# Designing a minibinder for a glutaredoxin domain-containing protein

The target is a glutaredoxin domain-containing protein from Selaginella moellendorffii.

Target sequence: MEIDLLQHCPKRCPPDGENKAVLYSTSLRGIRKTFEDCNTVRNILHSTNVELDERDVSMDSQFRQELKDLMDKPVPVPRLFIKGRYIGGAEEVVAAHESGALARMLHGLPHGNLSKDCDGCGGVRFIPCTDCSGSCKSVGADGGVVKCPECNENGLVRCPICS

Starting binder sequence: GFFNNFGFPEIKFENEEDMYLHMEDVANIYLRRRFYRELLEGKISKETIKEITDRMAKELVEEFKKDPEKFNEKIFMRVYRKAYREVMQ

All the structures described here, and the effect of every substitution, are inferred from computation rather than measured.

## 1. What do N5E in the binder's first helix and E17L in its second do?

The pair is expected to hurt badly compared with the starting design. That design remains the reference, meaning the best binder so far and the one on which each step builds.

In the reference, binder N5 lies against target S58 and S61 and hydrogen bonds to target E153, while binder E17 forms a salt bridge with target R32. The variant cannot be placed reliably on the target, so its contacts are unknown. A glutamate near E153 may be repelled, and leucine cannot form a salt bridge, so either substitution could be responsible.

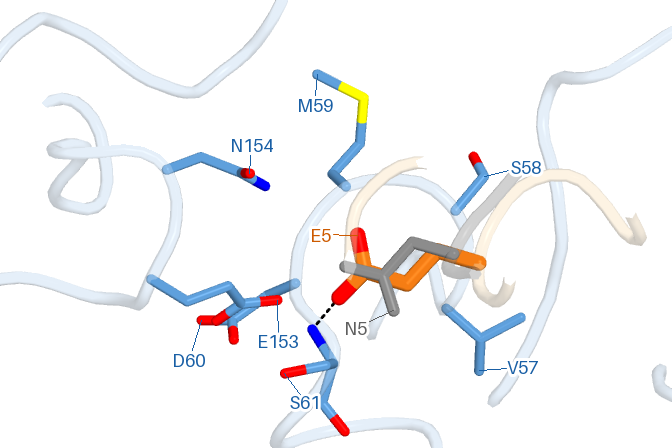
Binder substitution N5E near target S58, S61 and E153, with the old side chain in gray, the new one in orange and target residues in blue. In every panel, a dashed line is a polar contact in that particular model; the text follows the consensus of the predictions, so the two can differ.

## 2. How does the binder fare with F2Q and N5Q in its first helix?

These substitutions are expected to hurt, and neither is kept. Binder F2 rests against target N154, whereas Q2 only grazes target E153. Binder Q5 hydrogen bonds to target N154 but gives up the asparagine's contacts with target S58, S61 and E153. One new polar contact may be too little to repay the lost packing, although this step cannot separate the two positions.

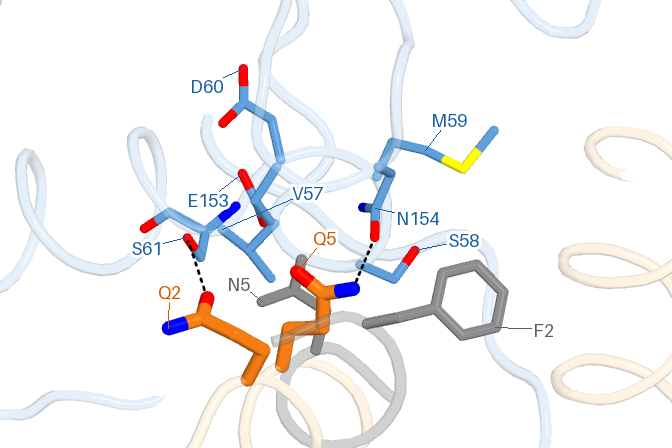
Binder N5Q and F2Q beside target S58, S61, E153 and N154.

## 3. What follows from N15D in the loop and D18S early in the second helix?

Together they are expected to help, and this variant becomes the reference.

Binder N15 hardly reaches target R32, but D15 forms a salt bridge with it. At binder position 18, serine replaces the aspartate's packing and salt bridge with a hydrogen bond to the same arginine. Binder E14 also gains a salt bridge to it. An arginine can engage several oxygen atoms at once, and this one seems well served by acidic loop residues with a small polar neighbour on the helix. The credit belongs to the pair.

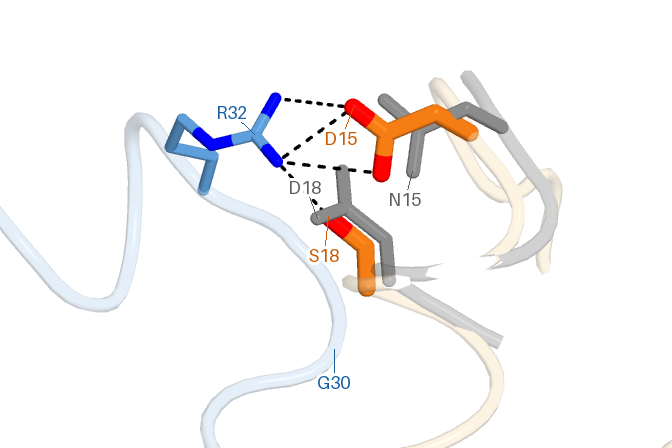
Binder D18S and N15D with target G30 and R32.

## 4. What happens with L21Q and R33Y in the second helix?

This step is expected to hurt a great deal, so the reference stands. Binder Q21 keeps the leucine's packing against target R29 and adds a backbone hydrogen bond to it. Binder R33 touches target P128, N154 and L156 and hydrogen bonds to the N154 backbone, while Y33 retains only L156. The binder's own R32 gains a hydrogen bond to the backbone of target G122.

A rigid ring may fit poorly at position 33, or position 21 may prefer a nonpolar side chain. The contacts alone do not explain so large a setback.

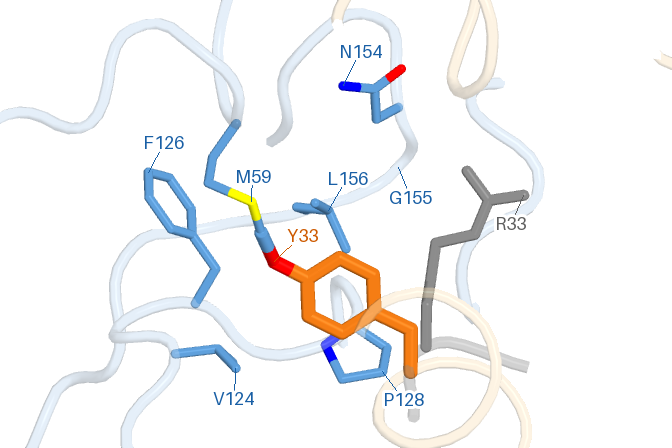
Binder R33Y among target P128, N154 and L156.

## 5. Does E24H in the second helix make a difference?

It is expected to leave things about the same, and the reference keeps E24. The glutamate forms a salt bridge with target R29, which the histidine merely brushes. That bridge appears dispensable, perhaps because binder D25 already pairs with the same arginine.

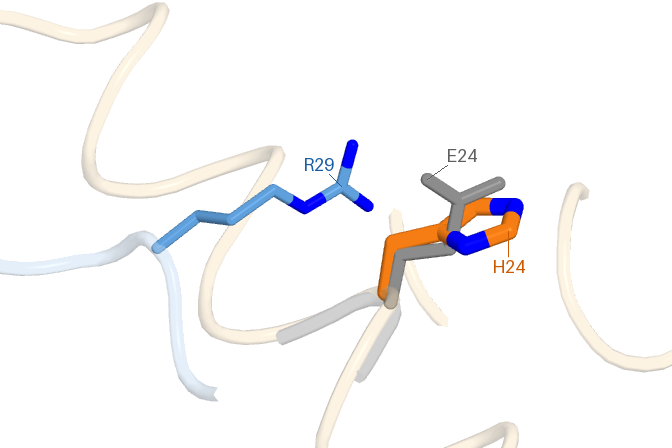
Binder E24H next to target R29.

## 6. What does F6L do in the first helix?

Leucine here is expected to hurt and is not carried forward. The ring of binder F6 spans target L28 and S58, but L6 reaches only L28. Both side chains are hydrophobic, which suggests that the size or flat shape of phenylalanine matters in this reference.

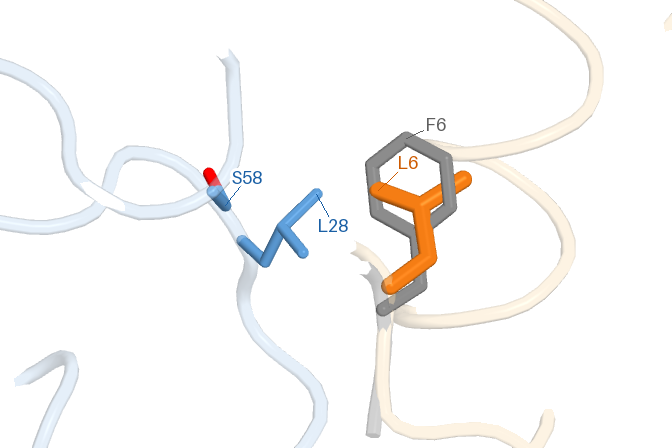
Binder F6L with target L28 and S58.

## 7. How does Y36I, late in the second helix, turn out?

The substitution is expected to hurt, so tyrosine stays. Binder Y36 covers target I127 and P128, whereas I36 meets only P128. Farther away, binder H22 loses its contact with target L28. A broad aromatic ring probably covers this nonpolar stretch of target strand better than a short, branched side chain can.

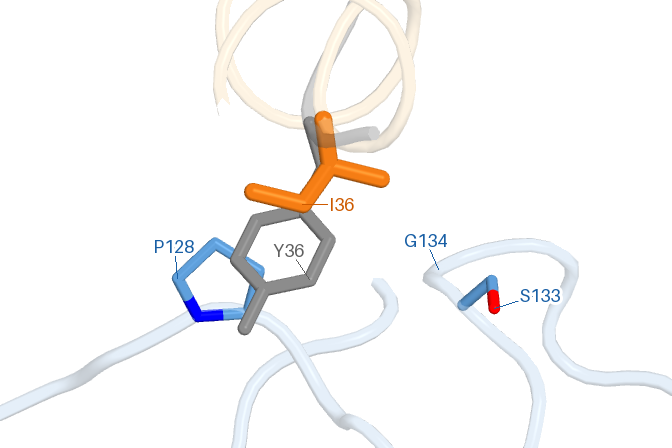
Binder Y36I near target P128, S133 and G134, with the old binder superimposed on the new pose.

## 8. What comes of E14R in the loop with R33I in the second helix?

In combination they are expected to hurt, and the reference is unchanged. Binder E14 forms a salt bridge with target R32, and R14 puts a positive charge beside that arginine instead. Binder I33 keeps the packing against target P128 and L156 but loses both the packing and the hydrogen bond at target N154. Elsewhere, binder R32 gains contact with target V124, and binder D25 loses contact with target L28.

Repulsion between arginines is a plausible cost, but this step alone cannot assign the blame.

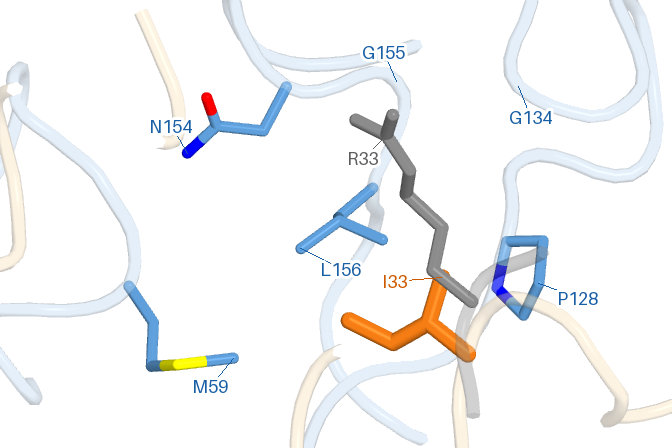
Binder R33I beside target P128, N154 and L156.

## 9. What if N5I in the first helix accompanies Y36I?

The two are expected to hurt severely and are set aside. In the current reference, binder N5 hydrogen bonds to target E153 and N154. Isoleucine has no polar group to do this and settles against target S58 and S61. Binder I36 again holds target P128 and loses I127.

Y36I alone costs less against the same reference in step 7, so N5I seems to add harm, probably through the missing hydrogen bonds.

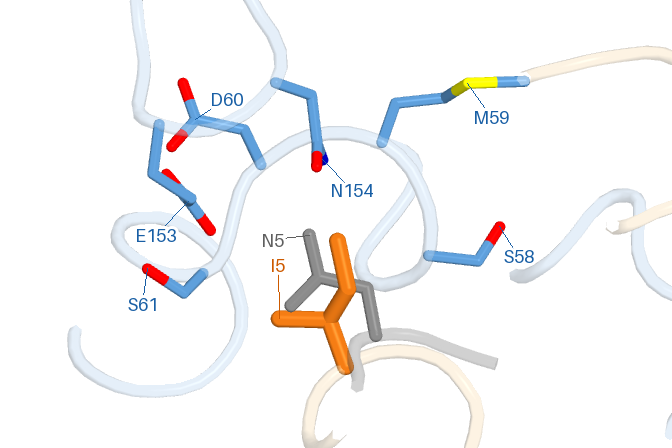
Binder N5I with target S58, S61, E153 and N154.

## 10. What does R33I do on its own?

Alone, it is expected to help, and it joins N15D and D18S in the reference.

Binder I33 sits against target L156, giving up the arginine's contacts with target P128 and N154, including the hydrogen bond. In exchange, binder I29 and R32 both gain packing against target V124. A compact hydrophobic residue may let this part of the helix settle more snugly. Step 8 differs from this variant only by E14R, which points to that charge reversal as the source of the harm there.

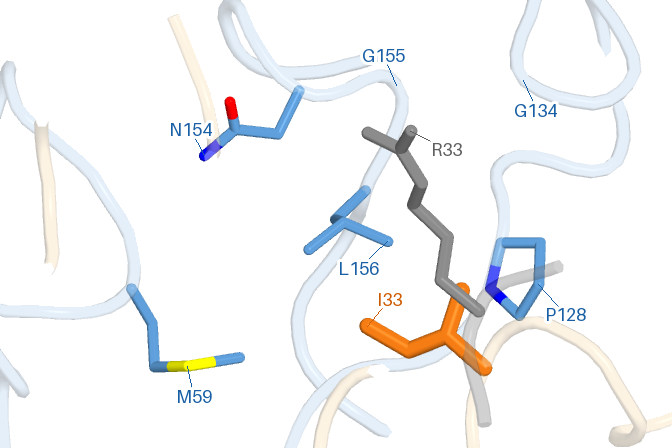
Binder R33I near target P128, N154 and L156.

## 11. What is the effect of D25M in the middle of the second helix?

This substitution is expected to hurt greatly, and aspartate is retained. Binder D25 lies against target L28 and R29, hydrogen bonds to the R29 backbone and forms a salt bridge with its side chain. M25 touches target S27 and R29 but makes neither polar interaction.

The effects spread. Binder F2 and N5 lose hydrogen bonds to target N154 and E153, respectively, and binder I11 leaves target I31. New contacts from binder F6 to target M59 and from binder E14 to target R32 do not compensate. By gripping both backbone and side chain, D25 probably helps to position the whole binder.

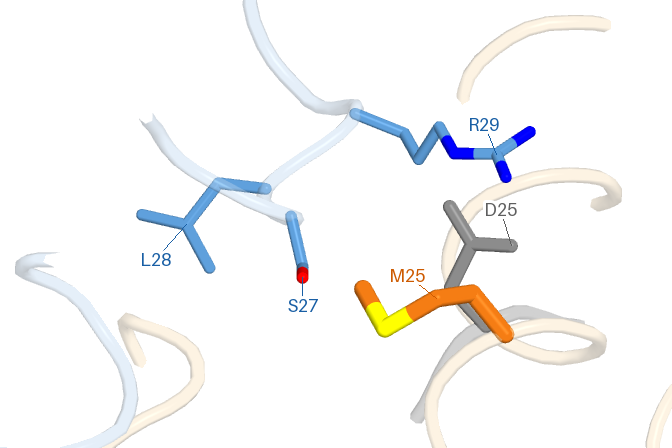
Binder D25M against target S27, L28 and R29.

## 12. What happens when D15N and I33R restore two starting residues?

Reverting both is expected to hurt sharply, so the reference keeps D15 and I33. In the loop, binder N15 makes no lasting contact where D15 has a salt bridge with target R32, and binder E14 and S18 lose their links to that arginine too. On the second helix, binder R33 regains target P128 and the hydrogen bond to the target N154 backbone. Binder N5 gains packing against target E153, but binder I29 loses target V124.

The pattern suggests that D15 supports its neighbours' interactions, though the two reversions may share the cost.

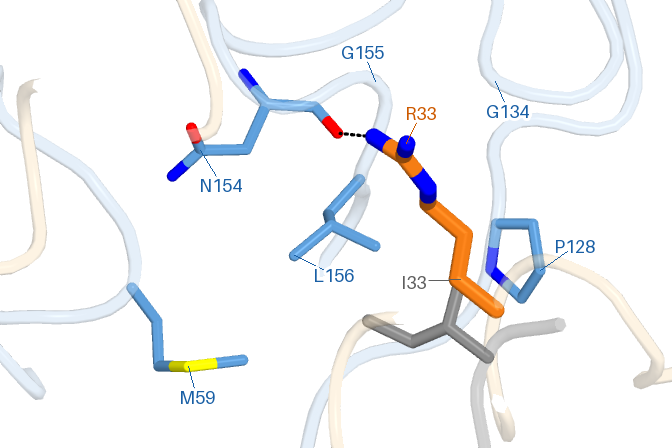
Binder I33R with target P128, N154 and L156.

## 13. How does the second helix respond to L21P and D25Q?

The pair is expected to hurt heavily and is dropped. In the reference, binder L21 and D25 both press against target R29, and D25 adds its salt bridge and hydrogen bond. The variant has no dependable predicted pose, so any explanation rests on chemistry. Proline lacks the backbone NH used in helical hydrogen bonding, and glutamine removes the charge that pairs with R29. Either could disrupt the site.

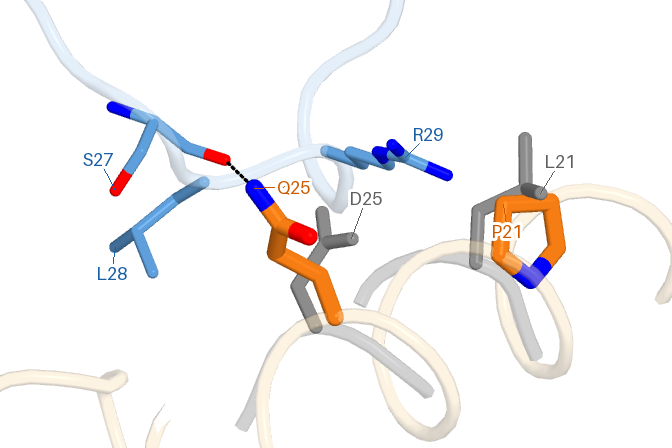
Binder D25Q and L21P near target S27, L28 and R29.

## 14. What does F2I change near the start of the first helix?

Isoleucine is expected to help, and the reference now includes it. Like F2, binder I2 rests against target N154 and makes a backbone hydrogen bond to it, but it also reaches target M59. Binder N5 gains a hydrogen bond to the backbone of target S58, while binder F6 loses contact with target L28.

The branched side chain seems to fit well against the nonpolar methionine. A preference for hydrophobic packing here would also agree with step 2, where polar Q2 makes little contact.

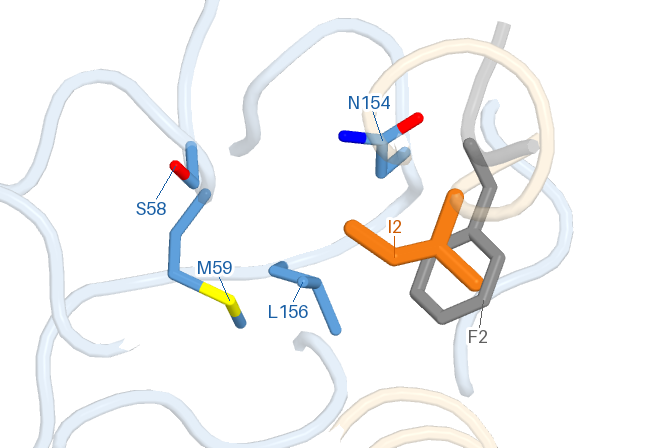
Binder F2I among target S58, M59 and N154.

## 15. What about E10N in the loop and N28R in the second helix?

These are expected to make no real difference, and neither is adopted. Binder position 10 has no persistent contact with the target before or after. Binder N28 only skims target V124, while R28 comes close to the like charge of target R29. Binder N5 gains packing against target S58. Small effects may cancel, or the flexible arginine may feel little repulsion here.

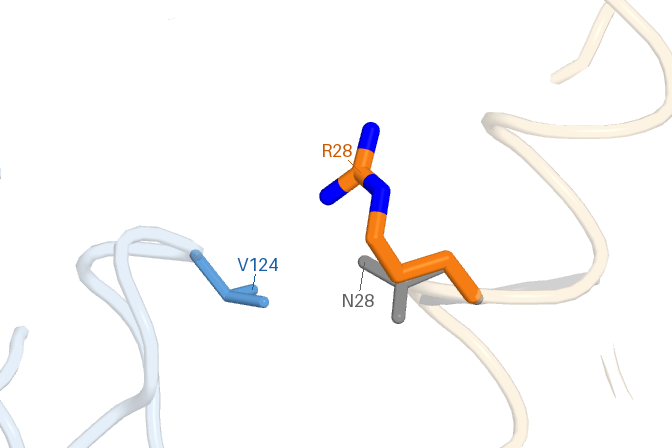
Binder N28R with target V124.

## 16. What results from N5L in the first helix and R32M in the second?

This combination is expected to hurt, leaving the reference as it is. Binder L5 touches target S58, M59 and N154 but loses the asparagine's hydrogen bond to the S58 backbone. Binder M32 keeps target V124 and adds G122, and binder I33 gains target P128.

More packing therefore does not guarantee a better design. The lost hydrogen bond is a plausible cause, although R32M may contribute.

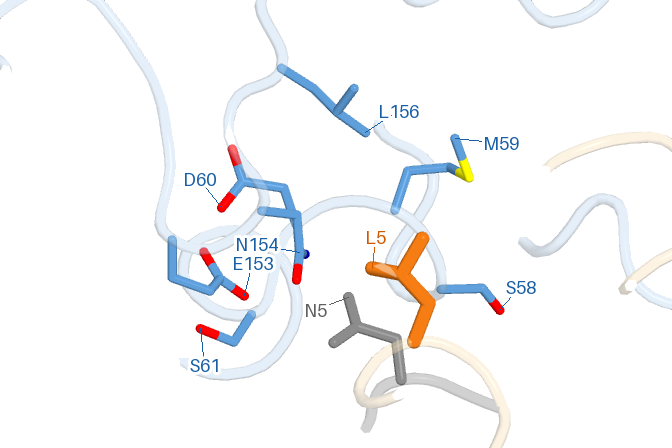
Binder N5L beside target S58, M59 and N154.

## The final design

The best design overall comes from step 14. It carries F2I, N15D, D18S and R33I, which together are expected to help greatly relative to the start, and its interface is predicted with confidence.

Final binder sequence: GIFNNFGFPEIKFEDEESMYLHMEDVANIYLRIRFYRELLEGKISKETIKEITDRMAKELVEEFKKDPEKFNEKIFMRVYRKAYREVMQ

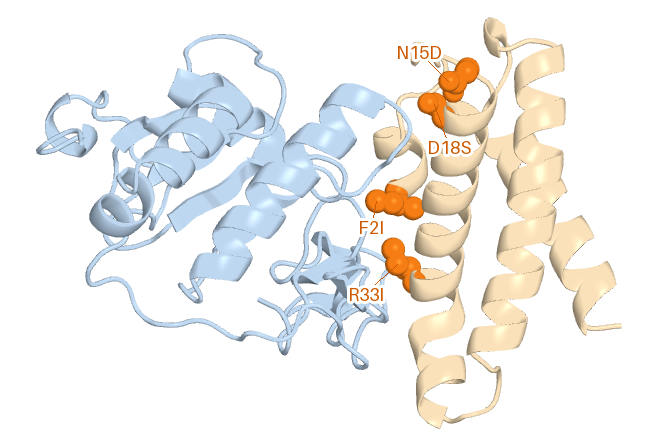
The whole final complex, with the target in pale blue, the binder in pale orange and the side chains that differ from the start as orange spheres.

## What this target wants from a binder

The predictions favor acidic partners for the target's loop arginines, R29 and R32. Binder D25 appears to anchor target R29, with L21 packing alongside, while the salt bridge from binder E24 seems optional. Target R32 is best served by binder E14, D15 and E17, with a hydrogen bond from S18. Binder I11, F13 and H22 also lie along this loop, and binder K46 pairs with target D119, but these four positions are untested.

Elsewhere, the predictions favor side chains matched in shape: isoleucine at binder position 2 against target M59 and N154, isoleucine at 33 against target L156, and tyrosine at 36 across target I127 and P128. Phenylalanine is preferred to leucine at binder position 6, although it is not among the final design's main contacts. Binder position 5 appears to want a hydrogen-bonding asparagine, since every replacement fares worse, though always alongside another substitution.

The predictions argue against removing the carboxylate at binder position 25, placing a positive charge at 14, or trading the aromatic ring at 36 for isoleucine. At binder positions 5 and 25, hydrophobic contact appears to be a poor exchange for a well-placed polar group.